# Tuning a minibinder against a YkgJ family protein

A phenylalanine stands out on the surface of our target, a YkgJ family cysteine cluster protein from Desulfobulbaceae, where it meets both the second and third helices of a 76-residue minibinder. All structures and binding outcomes here come from computation, not experiment.

Target sequence, possibly a single domain: MTTQAAKDLTTYYSGSITDKLRVARRLYQQHGPRLLQNRDITDTLESLQHKANDLDEQMLAMGMGARCSACAARVDGGCCSSYMAGNTDGIVLLINLLLGISITPADNGEECCYLGPRGCIFTIKPIFCLNYNCSHIQQEATKEELKNLEIRTGALLSEQIGLEKLLLQLAEK

Starting binder: MSELEKKVDKKIEEMKELAKNISVSEVPELAHAASSIVKFAGLVLIRDPNLPPDEAHKKFRKIAEKVNKEFKALIQ

Co-folded model of the target and the binder:
Amino acid sequence: MTTQAAKDLTTYYSGSITDKLRVARRLYQQHGPRLLQNRDITDTLESLQHKANDLDEQMLAMGMGARCSACAARVDGGCCSSYMAGNTDGIVLLINLLLGISITPADNGEECCYLGPRGCIFTIKPIFCLNYNCSHIQQEATKEELKNLEIRTGALLSEQIGLEKLLLQLAEK
Amino acid sequence: MSELEKKVDKKIEEMKELAKNISVSEVPELAHAASSIVKFAGLVLIRDPNLPPDEAHKKFRKIAEKVNKEFKALIQ
């Protein structure tokens, strides 16, 4: 492993938003074509997108889009803050780049810089952005709905963690 | 959340044990271990219905910073 690769790994998890995006873009530029020709990577990306869609369908069926939009409109509400944008790690940024997402942080003030006109730009979100402990969800969801949400979130996260391991190993080379 | 912090500290110690036998080519495994600890903490925090979101965000950030600092120290 080169000294620059060791620095990139450190920045991935502890750098600023600007630094993390720079490292993710560098890794995408350097390794993206090779990674996207790797069947294990592309199969995993397809599986991840399927799991993200399943979770989105569950959340839509529960009416969470409208409830979260109403929460975000409140003075004290919303999970999509500039503070939370800083918790996005560089490997999540790389995964979204590999999925074809264009990442251009917006000047959204106190709101997350990754929030676009139609909502969050990410297909694969940081773990804390899958937050479902909000009172409006807990009060209105059935026990079965909450259980299914936990299962789908767990399946998505489990596969995301596996992909992170593969990407970190392959990017070293 | 004293229980979460104890579990995180135990996982950090496991990461340090992994680092004792790691070569330079295995640093990605150590980075994965660090990432897994942070994501474990995140999952616990988002599932806690008694934790206000602002407090959950602060706890998560603090844990993530601690894990990242320990990881950085291990790869020097």
């Amino acid at each position: 492993m080169t000294t620059q690769a060791a620095k990139d790994l450190t920045t991935y998890y502890s750098g600023s938003i600007t630094d993390k995006l720079r490292v993710a873009r560098r890794l995408y530029q350097q390794h993206g074509p090779r990674l996207l020709q790797n069947r294990d990577i592309t199969d995993t990306l397809e599986s991840l997108q399927h799991k993200a869609n399943d979770l989105d369908e569950q959340m839509l069926a529960m009416g969470m889009g409208a409830r979260c939009s109403a929460c975000a409109a409140r003075v004290d509400g919303g999970c999509c803050s500039s503070y939370m944008a800083g918790n996005t790690d560089g490997i999540v940024l790389l995964i979204n780049l590999l999925l074809g997402i264009s990442i251009t942080p917006a000047d959204n003030g106190e709101e997350c810089c990754y929030l676009g006109p139609r909502g969050c730009i990410f297909t694969i979100k940081p773990i804390f952005c899958l937050n479902y402990n909000c009172s409006h969800i807990q009060q209105e969801a059935t026990k079965e709905e909450l259980k299914n949400l936990e299962i789908r979130t767990g399946a998505l996260l489990s596969e995301q963690i596996g992909l992170e391991k593969l990407l970190l190993q392959l990017a070293e080379k | 959340m004293s229980e979460l912090e104890k579990k995180v500290d135990k996982k950090i110690e496991e990461m340090k044990e992994l680092a004792k036998n790691i070569s330079v080519s295995e640093v990605p495994e150590l980075a994965h271990a660090a990432s897994s600890i942070v994501k474990f903490a995140g999952l616990v925090l988002i599932r806690d219905p008694n934790l206000p979101p602002d407090e959950a965000h602060k706890k998560f950030r603090k844990i993530a910073e601690k894990v990242n600092k320990e990881f950085k120290a291990l790869i020097q």

That phenylalanine is the target's F128. Nearby, binder K39 forms salt bridges with target D89 and E164. Every mutation is made in the binder and judged against the parent, the best design so far.

## Trial 1

Problem: If the parent acquires E29R, which way does predicted binding move?

Solution: Probably nowhere, so the parent stays. In helix 2, E29 has no steady partner, while R29 sits near the like-charged target K165. The pose shifts and binder E26 pairs with that lysine, perhaps offsetting the repulsion.

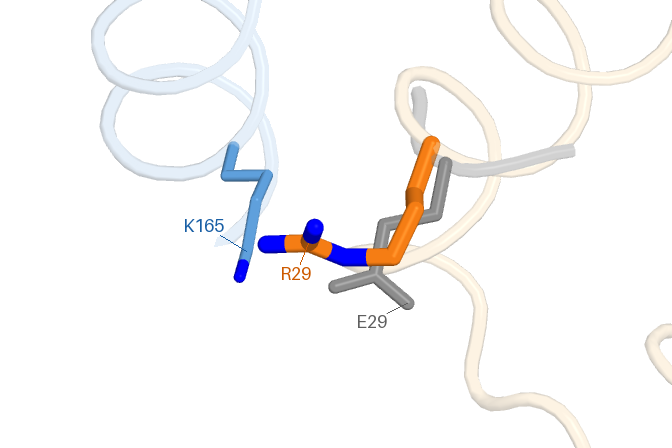
E29R near target K165, with the old binder overlaid on the new pose; in all close-ups, old side chains are gray, new ones orange and target residues blue. Throughout, dashed lines are the polar contacts of just the one model drawn; only those that persist from model to model count as bonds in the text.

## Trial 2

Problem: Does V27I make the binder less effective in the model?

Solution: No, it is about equally effective, and V27 stays. This helix 2 residue trades target M1 for L9 and Y13, apparently an even exchange of hydrophobic contacts.

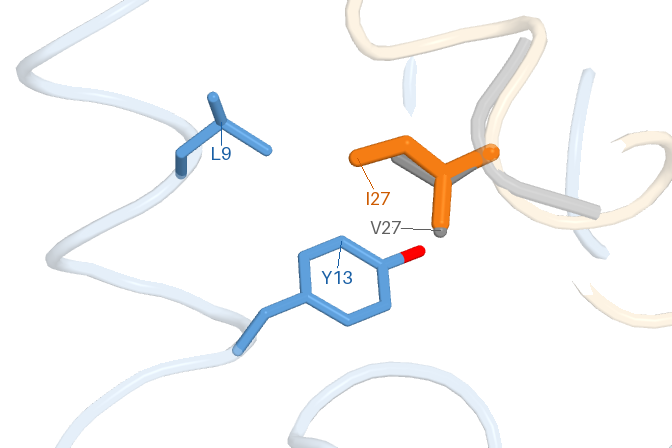
V27I with target L9 and Y13, the old binder overlaid on the new pose.

## Trial 3

Problem: True or false: N21T, S25E, P53M and H57M together cost predicted binding.

Solution: False; the predicted gain is large, and this becomes the parent. In helix 3, P53 has no steady contact, whereas M53 reaches target C79, F128 and N131. M57 keeps the histidine's partners, Y83, M84 and F128. Neither T21 nor E25 holds a contact, but the pose shifts and binder H32 gains a hydrogen bond to the backbone of target I161. Flexible, nonpolar methionines plausibly suit this patch, though no mutation can be credited alone.

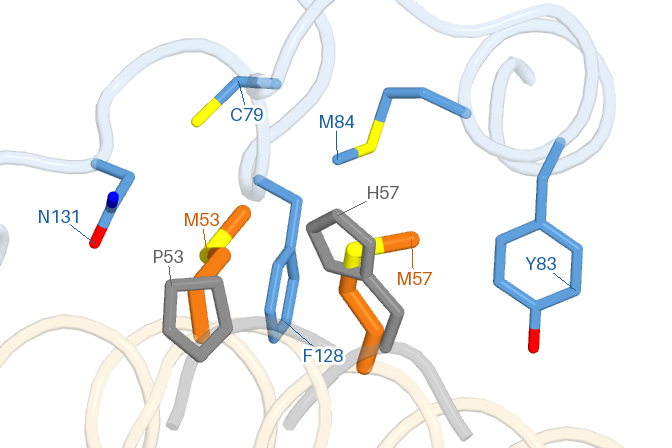
H57M and P53M with target C79, Y83, M84, F128 and N131.

## Trial 4

Problem: Where does predicted binding go with R47F and F60H?

Solution: Upward, and both are carried forward. In helix 2, R47 hydrogen-bonds with target N133 and E150; F47 instead nestles against Y132, L149, E150 and T153, which offer nonpolar surface for a ring. In helix 3, H60 keeps the phenylalanine's contact with target F128, gives up N87 and adds a hydrogen bond to Y83. Either mutation could drive the gain.

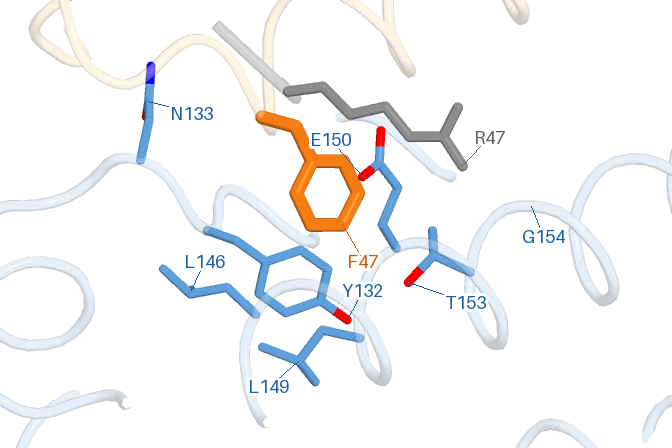
R47F among target Y132, N133, L146, L149, E150, T153 and G154.

## Trial 5

Problem: Is the binder expected to be less effective with H60M?

Solution: Yes, less effective, so H60 stays. Methionine still lies against target F128 but loses the hydrogen bond to Y83, as does neighboring binder R61. The polar ring of histidine seems to supply something that packing alone does not.

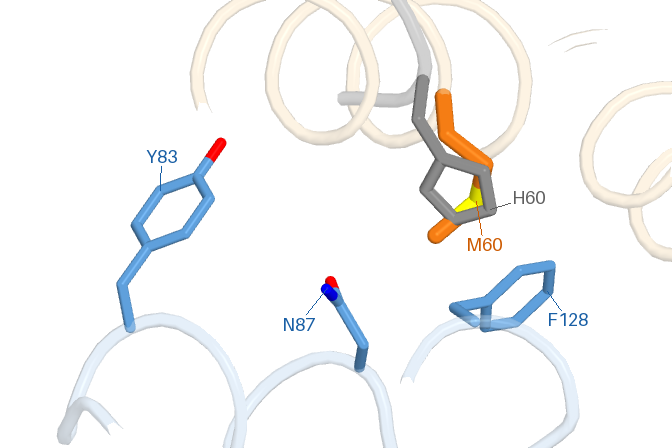
H60M with target Y83, N87 and F128.

## Trial 6

Problem: True or false: F71Y sacrifices some predicted binding.

Solution: True, and the predicted loss is large, so F71 stays. Both rings only graze target L9 and T10 from helix 3, with tyrosine also brushing A6. The contacts do not explain the drop; the added hydroxyl may fit poorly in nonpolar surroundings.

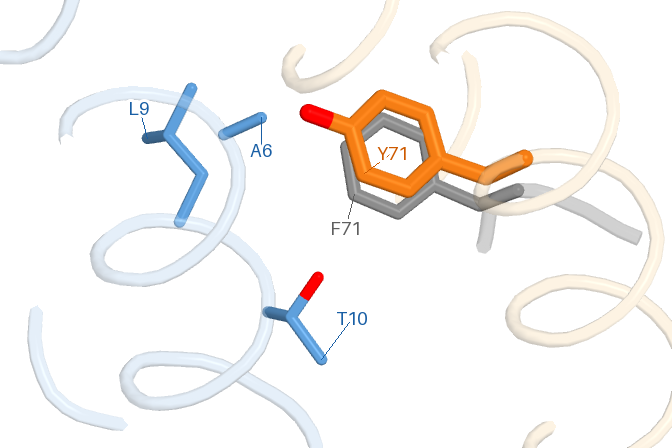
F71Y with target A6, L9 and T10.

## Trial 7

Problem: Suppose the parent takes on V24P and P52S. How does modelled binding respond?

Solution: It stays roughly flat, and neither is kept. Both lie in loops: P24 rests on target M1 as valine does, and S52 merely brushes N133, where proline has no steady contact.

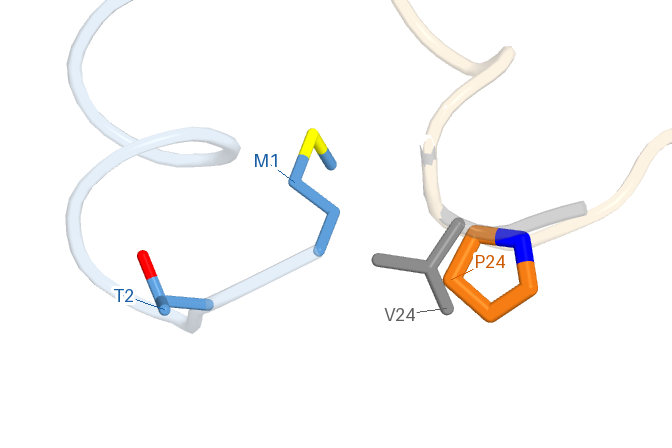
V24P beside target M1 and T2.

## Trial 8

Problem: Do S36Y, L45S, M53L and H60L leave the binder less effective in the model?

Solution: Yes, much less, and all are dropped. The model cannot place this variant reliably, so its contacts are unknown. In the parent, L45 and H60 lie against target F128, M53 meets C79 and N131, and S36 skims I161. Lost packing, the missing hydrogen bond from H60 to target Y83, or crowding by tyrosine could each contribute.

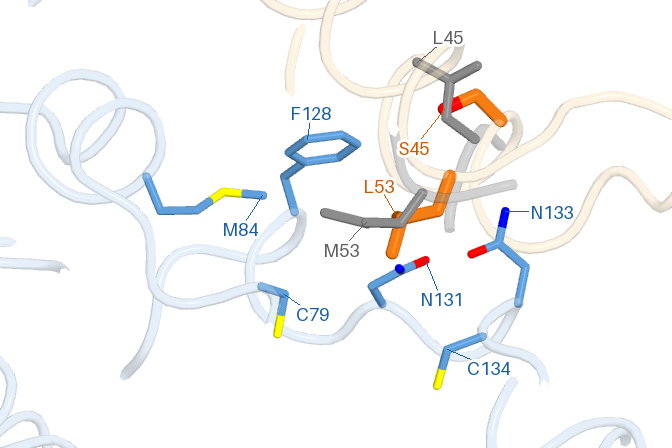
M53L and L45S overlaid on the parent's pose, with target C79, M84, F128, N131, N133 and C134.

## Trial 9

Problem: True or false: V24E, E25S, F40H and F71Y together weaken predicted binding.

Solution: True, by a wide margin, so the parent stands. E24 adds a hydrogen bond to the backbone of target M1, while S25, H40 and Y71 make only glancing contacts. These changes explain little, but F71Y is a suspect given its result alone.

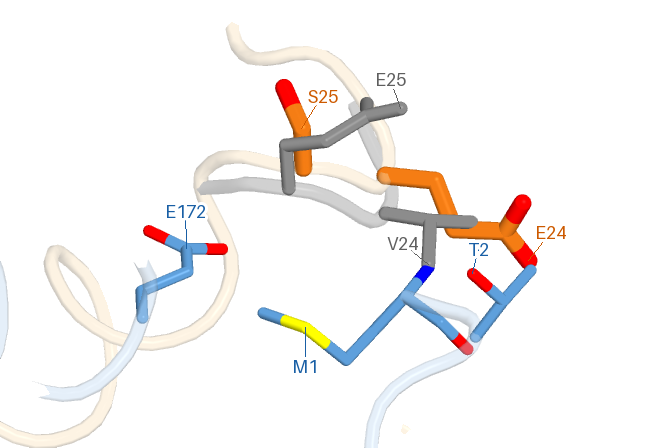
V24E and E25S with target M1, T2 and E172.

## Trial 10

Problem: In which direction does V27L move predicted binding?

Solution: Upward, giving a new parent. V27 rests on target M1 and L9, whereas L27 only skims L9, yet binder A31 and F71 now settle against L9. Since isoleucine makes no difference in an earlier parent, leucine's shape or its preference for helices may be what helps.

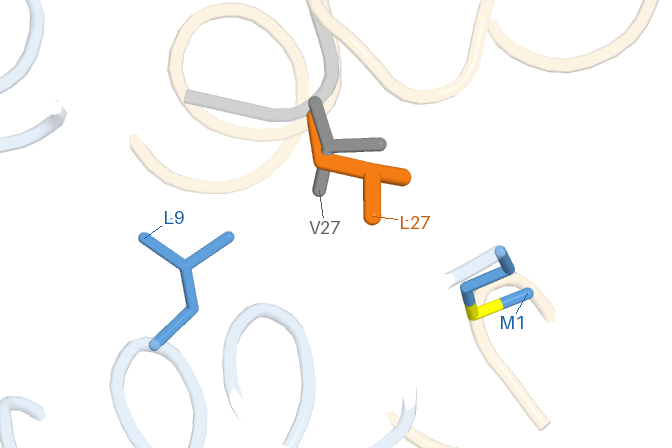
V27L with target M1 and L9.

## Trial 11

Problem: Do G42L, L74I and Q76M reduce the binder's predicted effectiveness?

Solution: Yes, sharply, and none is kept. No reliable pose emerges. In the parent, G42 in helix 2 lies just off target I127 and F128, so leucine may not fit there. L74 has no steady contact and Q76 only brushes target M1, but their mutations cannot be ruled out.

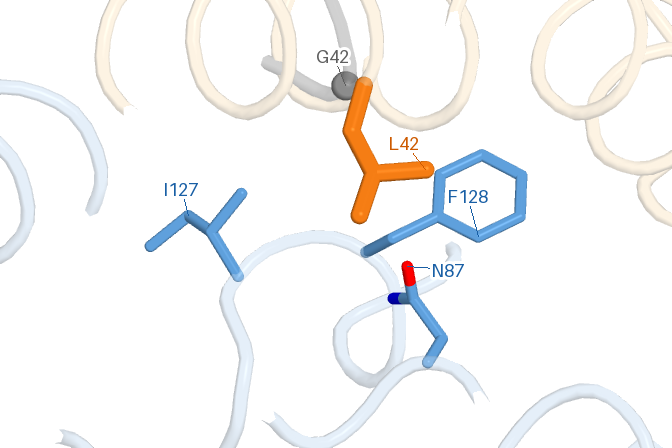
G42L overlaid on the parent's pose, with target N87, I127 and F128.

## Trial 12

Problem: True or false: pairing P52S with F71Y costs predicted binding.

Solution: True, predicted binding falls, and the parent remains. S52 again brushes target N133. Y71 loosens the phenylalanine's contact with target L9, while binder K72 and I75 lose T10 and A6. Tyrosine is the likelier cause, apparently unsettling the end of helix 3.

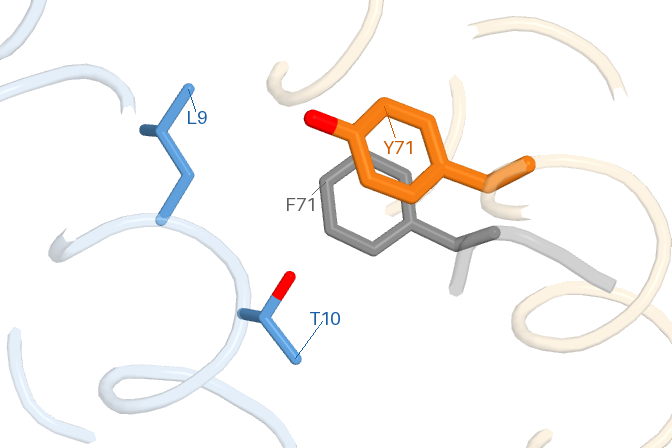
F71Y with target L9 and T10.

## Trial 13

Problem: Given D9E, A31K, I46A and M53E, which way does modelled binding go?

Solution: Steeply downward, so all are discarded. The binder adopts a different pose, with K31 leaving the alanine's place at target L9 to pair with D89 and E164. A46 and E53 both abandon target F128, E53 landing near the like-charged E140, and E9 stays out of contact. New salt bridges apparently cannot replace the lost hydrophobic packing.

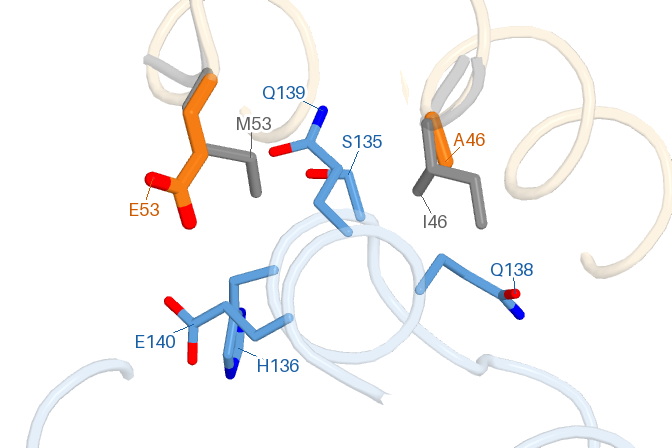
I46A and M53E with target S135, H136, Q138, Q139 and E140, the old binder overlaid on the new pose.

## Trial 14

Problem: Is the binder predicted to be less effective with F47R, M53E, M57H and K69E?

Solution: Yes, far less, and the parent is unchanged. In another altered pose, R47 has no steady partner, E53 and H57 move from target F128 toward S135 and H136, and the previously free position 69 grazes Y83. Making several nonpolar contact residues polar at once probably removes the binder's anchorage.

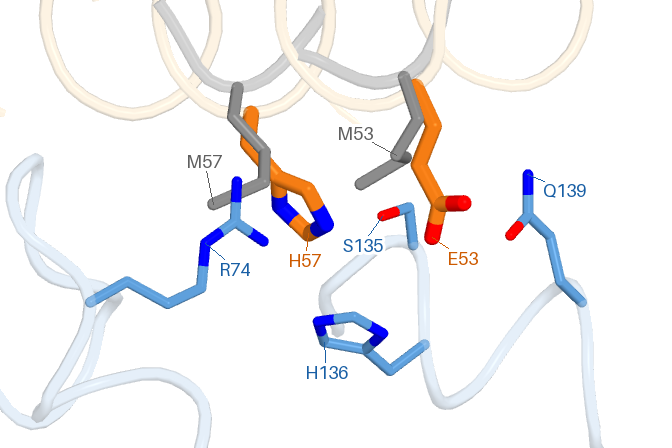
M57H and M53E with target R74, S135, H136 and Q139, the old binder overlaid on the new pose.

## Trial 15

Problem: True or false: F40E, L45I and P52S give up some predicted binding.

Solution: False; predicted binding improves, and all are carried forward. In helix 2, I45 preserves the leucine's contact with target F128 and its backbone hydrogen bond to N133. E40, like F40, only skims target L157, adding a touch of I161, and S52 brushes N133. Such small differences leave the gain unexplained.

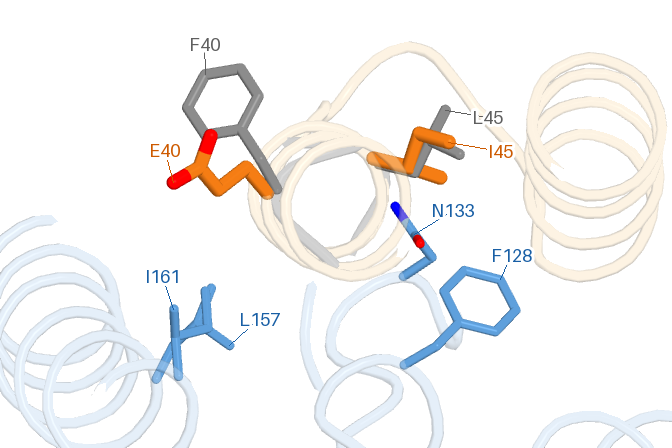
L45I and F40E with target F128, N133, L157 and I161.

## Trial 16

Problem: If the parent acquires K39W, what happens to predicted binding?

Solution: It falls a long way, so K39 stays. From helix 2, lysine pairs with target D89 and E164 while its stem lies along L157 and I161. Bulky, uncharged tryptophan cannot form those salt bridges and ends up against N131, N133 and E150 in a different pose. The lysine probably helps fix the binder's orientation.

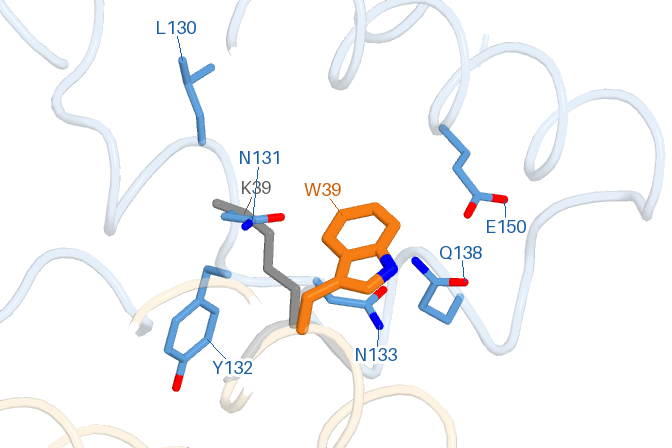
K39W with target L130, N131, Y132, N133, Q138 and E150, the old binder overlaid on the new pose.

## Trial 17

Problem: Do A31F and F47K make the binder less effective in the model?

Solution: Yes, markedly, and neither is kept. The pose changes: F31 retains target Y13 but leaves L9 for N87, D89, I127 and F128, while K47 loses the phenylalanine's whole patch around Y132. Crowding at 31, lost packing at 47, or both may be responsible.

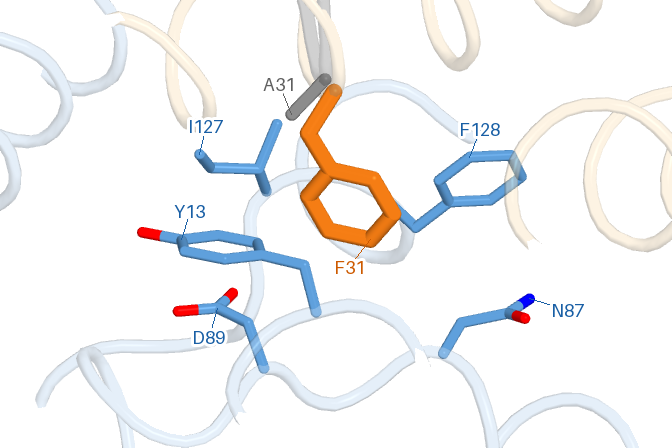
A31F with target Y13, N87, D89, I127 and F128, the old binder overlaid on the new pose.

## What the target wants

The best design comes from trial 15 and combines N21T, S25E, V27L, F40E, L45I, R47F, P52S, P53M, H57M and F60H. It is predicted to bind far better than the start, with a confidently modelled interface.

Final binder: MSELEKKVDKKIEEMKELAKTISVEELPELAHAASSIVKEAGLVIIFDPNLSMDEAMKKHRKIAEKVNKEFKALIQ

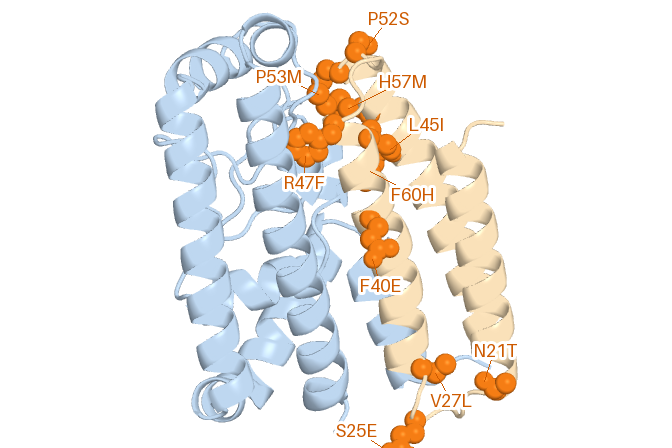
The final complex, with the target pale blue, the binder pale orange and side chains that differ from the start as orange spheres.

The predictions favor hydrophobic packing around target F128, supplied by binder I45 and I46. Binder M53 and M57 extend it to target C79 and Y83, and F47 covers Y132, L149 and T153, although these residues are only tested in groups. At the other end, binder L27, A31 and F71 lie along target A6, L9 and Y13.

They also favor well-placed polar groups: lysine at binder position 39 for target D89 and E164, and histidine at 60 for Y83. Binder H32 and S35 add hydrogen bonds to target I161 and E164, but are never varied.

The clearest things to avoid, by these predictions, are tryptophan at binder position 39, methionine at 60 and tyrosine at 71. Combined mutations also caution against bulk at 31 and 42, smaller side chains at 45 and 46, and charge at 47 and 53.